User: What is the target, and where does the binder sit?

Model: It is a bacterial protein of the uracil DNA glycosylase superfamily, possibly a single domain. A 94-residue minibinder pairs with two of its strands and touches nearby helices and loops. All structures and outcomes here are predictions, with no measured affinities behind them.

User: The target sequence is MPTLSQIKNAIMADPQNRTFTERGIEPLFAAPTSARINIVGQAPGVKAEQTRLYWNDKSGDRLREWLGVDREIFYHSDLFAVIPMDFYYPGKGKSGDLPPRKGFAEKWHPHILADLPNIELTILIGHYAQKYYLPENTLNVTETVKIT

The starting binder is MKKPGFIVALQFDEDGEITSVLVRRTAASPDGRADPDRIYSEEELRELAEEFRRRLERPDPGVPSLLESVRVSRHGLFQVTDERVLKALRRFIR

What does I7P+V8A+D31S do?

Model: The predicted effect is strongly negative, and no reliable pose emerges. In the binder's first strand, I7 rests on target L124 and L134, while V8 forms backbone hydrogen bonds with target T122 and L124. Proline lacks an amide hydrogen and suits strands poorly, so it may disrupt this pairing.

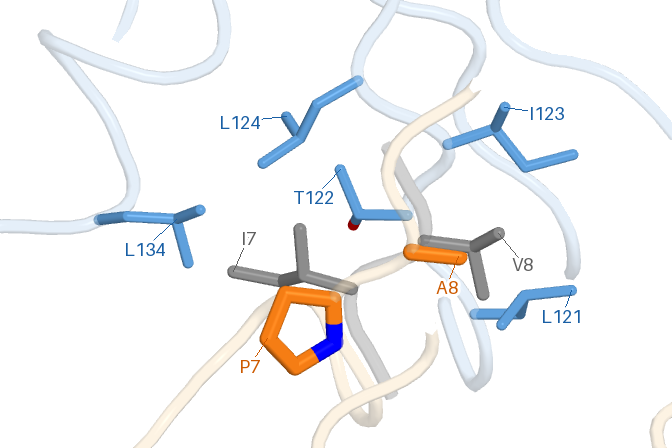
V8A and I7P near target L121 to L124 and L134, with old side chains gray, new ones orange and target residues blue. Dashes in these pictures mark polar contacts in a single prediction; the text goes by what most predictions agree on, which may be fewer bonds.

User: What about F6E+R33T+E68Q?

Model: This candidate is far inferior by the score, with no dependable pose. Glutamate at binder position 6 might repel target E120, its backbone partner, while threonine may be too short to replace loop residue R33 against target Y132 and Y133.

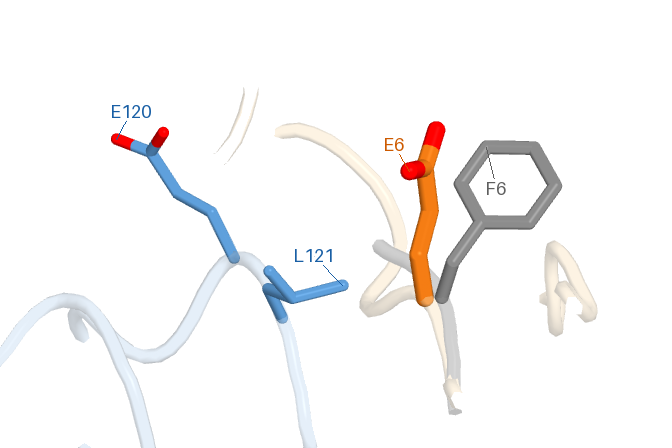
F6E beside target E120 and L121.

User: And L45F+R46P+S73N?

Model: These swaps are expected to hurt badly, leaving the pose uncertain. Binder L45 and S73 only graze the target, but R46 lies against target V145 from the binder's first helix, which proline could distort.

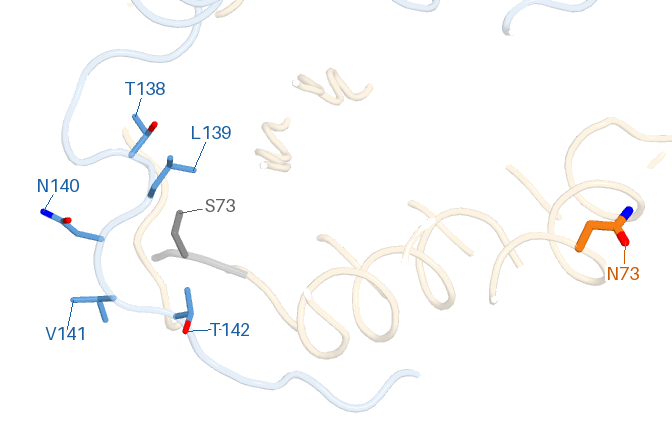
S73N, overlaid on the earlier pose, near target T138 to T142.

User: How does F6Y+P36R+V80I fare?

Model: It is computed to be favorable and becomes the running best. Binder loop residue P36 merely brushes target P135, whereas arginine hydrogen-bonds to the backbone of target K131 and Y132 and lies along Y133, L134 and P135. Binder A34 loses its contacts there, Y6 keeps its backbone bonds, and I80 makes no lasting contact. Arginine's reach is a plausible explanation, though no candidate isolates it.

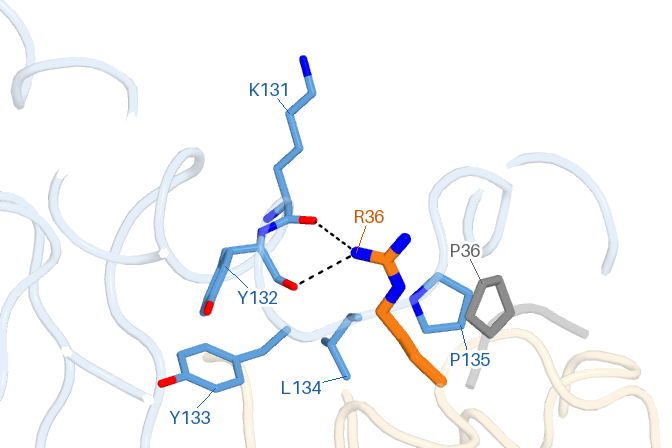
P36R, with the old binder overlaid on the new pose, beside target K131 to P135.

User: What comes of F12D+R24Y+R94K?

Model: It is predicted to be very harmful. Binder Y24, in the second strand, still covers target L134 and P135, but D12 loses a faint contact with target I125, and K94 loses a backbone bond to target R36. The binder's own R36 also gives up several contacts, which may contribute.

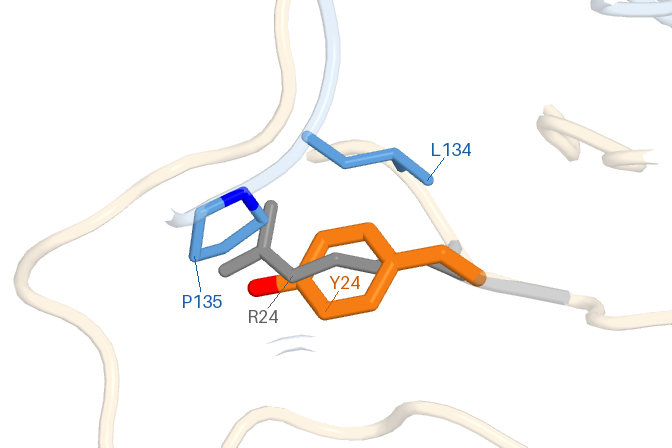
R24Y against target L134 and P135.

User: And V70F+L77N+F92H?

Model: The predicted effect is sharply negative, with no credible pose. Binder L77 and F92 rest on target L134 and L121, so polar replacements probably suit these greasy spots poorly. Phenylalanine may also crowd binder position 70, which pairs with target V145.

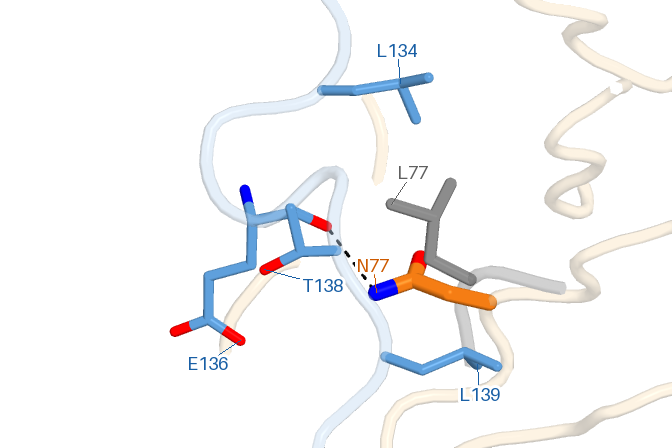
L77N near target L134, E136, T138 and L139.

User: What does A9L+V70A+I93D give?

Model: It is computed to be highly unfavorable, and the binder finds no clear placement. Leucine may not fit where binder A9 meets target L124 and Q130. Alanine shrinks the side chain touching target I147, and aspartate brings charge toward hydrophobic target I37.

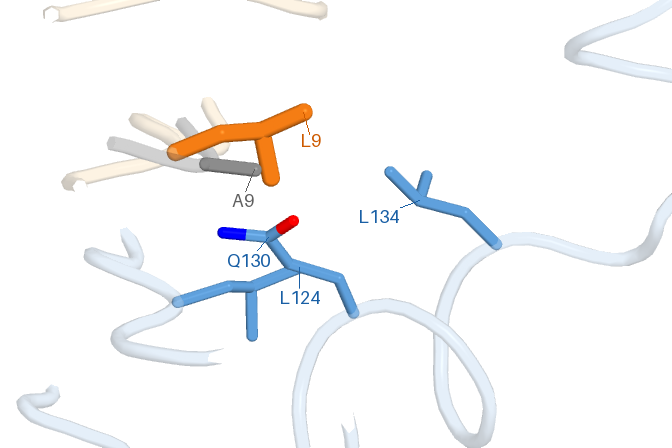
A9L beside target L124, Q130 and L134.

User: How about Q11N+L77S+R94E?

Model: By the score it is much inferior, and the pose moves. The shorter binder N11 loses glutamine's hydrogen bond to target Q130. Binder S77 trades packing on target L134 for a hydrogen bond to target T138's backbone, and E94 loses contact. The new bond apparently cannot offset the losses.

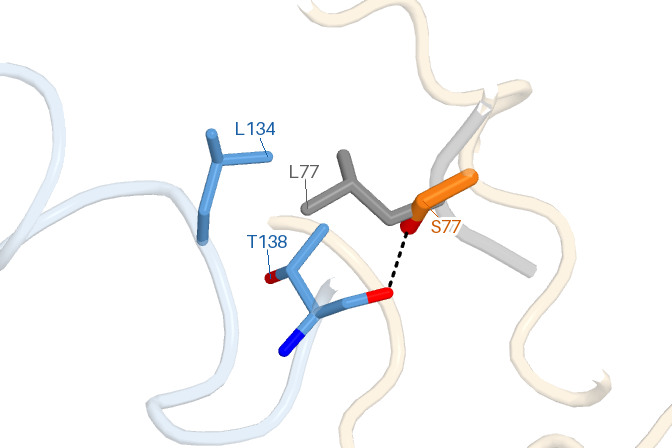
L77S near target L134 and T138.

User: What happens with V8Q+F12Y+S73D?

Model: The predicted effect is positive, so these swaps join the running best. Binder Q8 keeps the strand pairing and reaches target I123 as well as L121. In the third strand, D73 turns a glancing contact into a hydrogen bond with target T138 and packs against T138 and T142. Binder Y12 still just skims target I125, while V21 now meets target W66. Longer reach and a carboxylate accepting a hydrogen bond could both contribute.

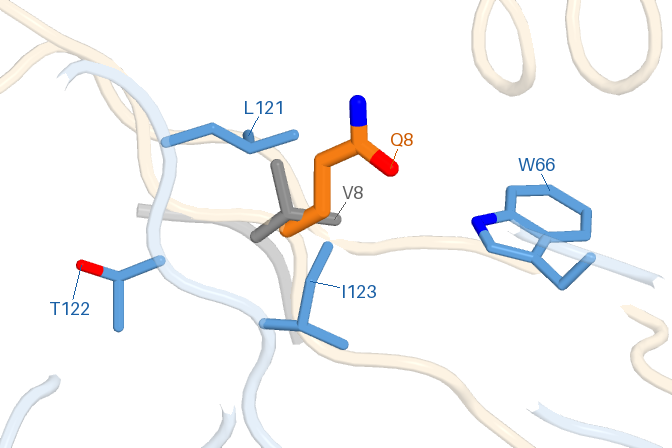
V8Q beside target W66 and L121 to I123.

User: And Q8A+A9G+I18V?

Model: This is expected to hurt considerably. Binder A8 retains the backbone bonds but no longer packs on target L121 or I123, and G9 scarcely reaches target L124 and Q130. V18 still touches target W66. Backbone pairing seems to need side-chain support, and glycine may also loosen the strand.

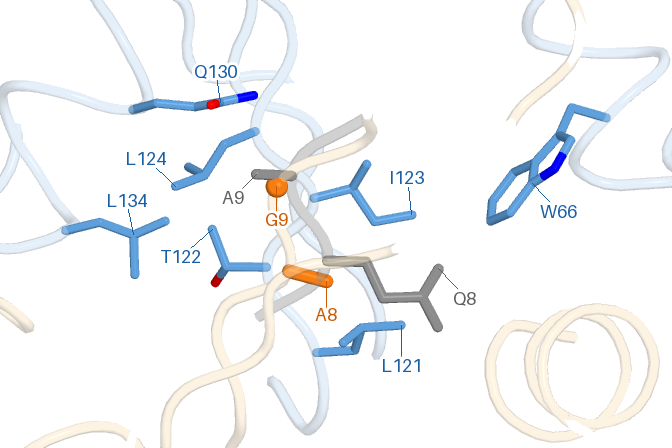
Q8A and A9G near target W66, L121 to L124, Q130 and L134.

User: What about Q11N+D35E+V72I?

Model: It is predicted to be severely harmful, with no trustworthy pose. Asparagine may again fall short of target Q130, and isoleucine adds bulk where binder V72 pairs with target E143 and touches V145. Binder D35 has no lasting contact to lose.

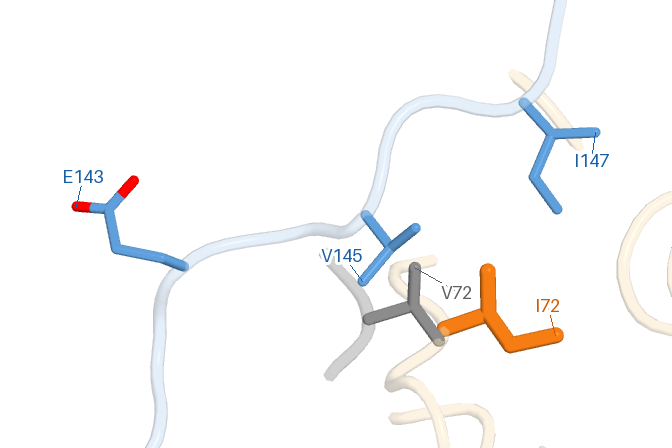
V72I near target E143, V145 and I147.

User: How does L10V+E68D+L77M compare?

Model: It is inferior by the score. Binder V10 keeps its backbone pairing with target L124 but loses leucine's packing on target W66, I123 and I125. D68 loses the backbone bond to target I147, while M77 still covers target L134. The two shortened side chains are the likelier culprits.

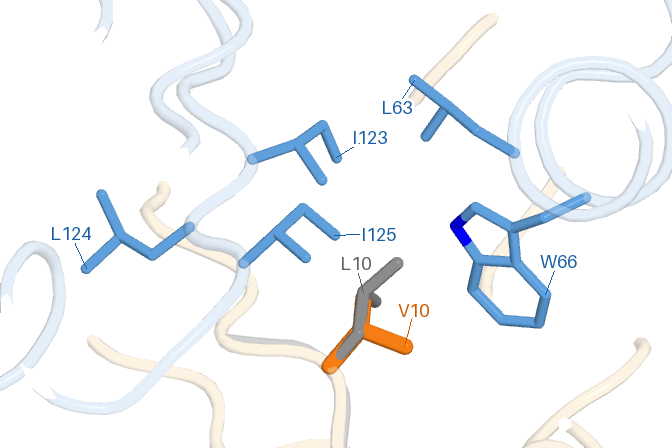
L10V near target L63, W66 and I123 to I125.

User: And A9Y+G16N+H75V?

Model: The computed outcome is very unfavorable, without a convincing pose. Tyrosine, like leucine, may overfill binder position 9. Valine also removes the binder H75 ring from target P135 and T138, while G16 has only a faint contact with target R62.

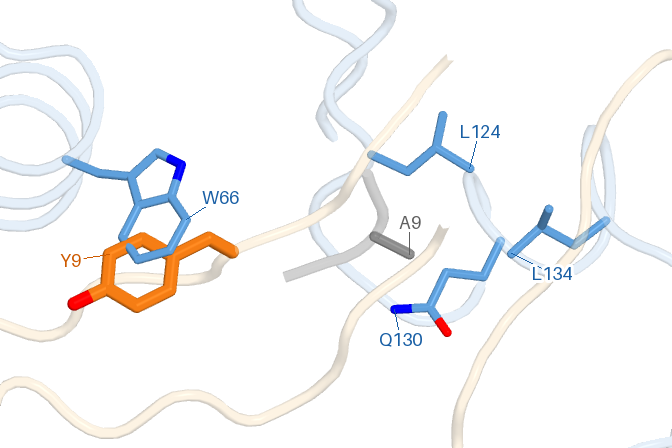
A9Y, overlaid on the earlier pose, near target W66, L124, Q130 and L134.

User: What does Y6L+E42M+R53M do?

Model: Its predicted effect is heavily negative, and the pose is unresolved. Replacing binder E42 should relieve repulsion from target E143, while methionine could plausibly stand in for R53 against target I147. Binder Y6 binds through its backbone, so the contacts leave this result unexplained.

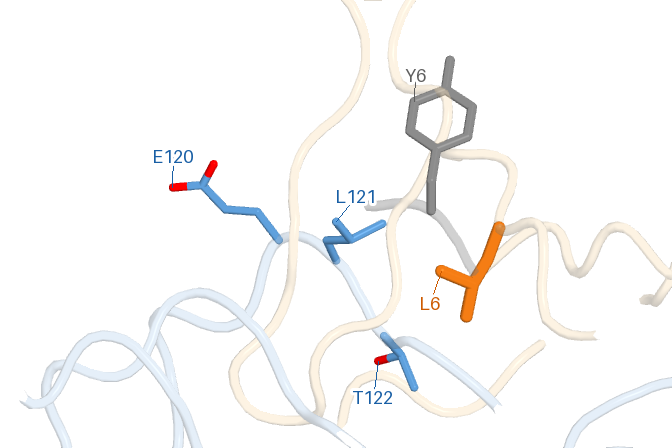
Y6L, overlaid on the earlier pose, beside target E120 to T122.

User: And Q8V+V70L+I93L?

Model: It is expected to hurt greatly. Binder V8 loses target I123, L70 loses its backbone pairing with target V145, and L93 moves from target I37 to L121. A new salt bridge from binder E17 to target R62 apparently does not compensate. Valine at position 8 appears in earlier running bests, so losing the strand-friendly V70 may matter more.

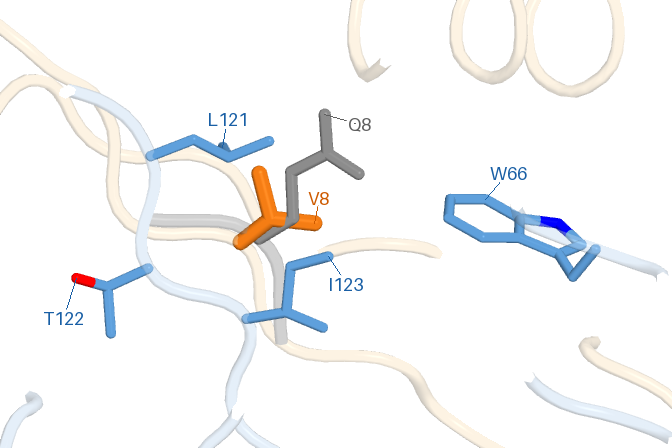
Q8V beside target W66 and L121 to I123.

User: Which design is best overall?

Model: The one carrying F6Y+P36R+V80I and V8Q+F12Y+S73D. It is far superior to the start by the score, with a confidently predicted interface.

Its sequence is MKKPGYIQALQYDEDGEITSVLVRRTAASPDGRADRDRIYSEEELRELAEEFRRRLERPDPGVPSLLESVRVDRHGLFQITDERVLKALRRFIR

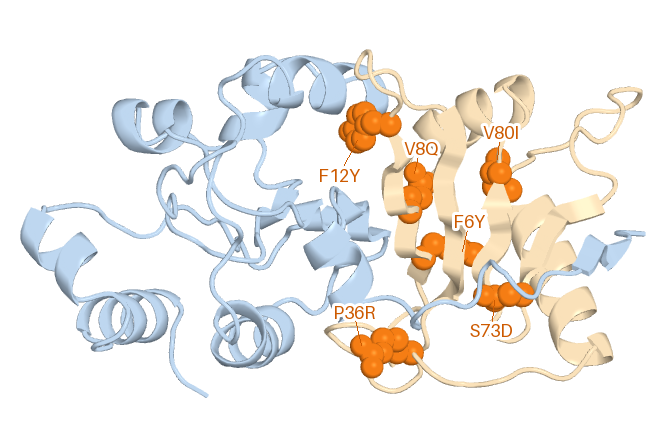
The final complex, with the target pale blue, the binder pale orange and changed side chains as orange spheres.

User: What does this target want from a binder?

Model: The predictions favor backbone pairing on two fronts: binder positions 6 to 10 along target E120 to L124, and 68 to 72 along target E143 to I147. Swaps come in threes, so individual preferences remain inferences.

In the binder's first strand, they favor an aromatic at 6, isoleucine at 7, glutamine at 8, small alanine at 9, leucine at 10 against target W66, and glutamine at 11 reaching target Q130. Elsewhere they favor binder valines at 70 and 72, hydrophobic side chains at 77 and 93, arginine at 36 along target Y132 to P135, and aspartate at 73 beside target T138.

They argue against proline within these strands or the first helix, bulk or glycine at binder position 9, shorter side chains at 10 and 11, and polar replacements at 77 and 93.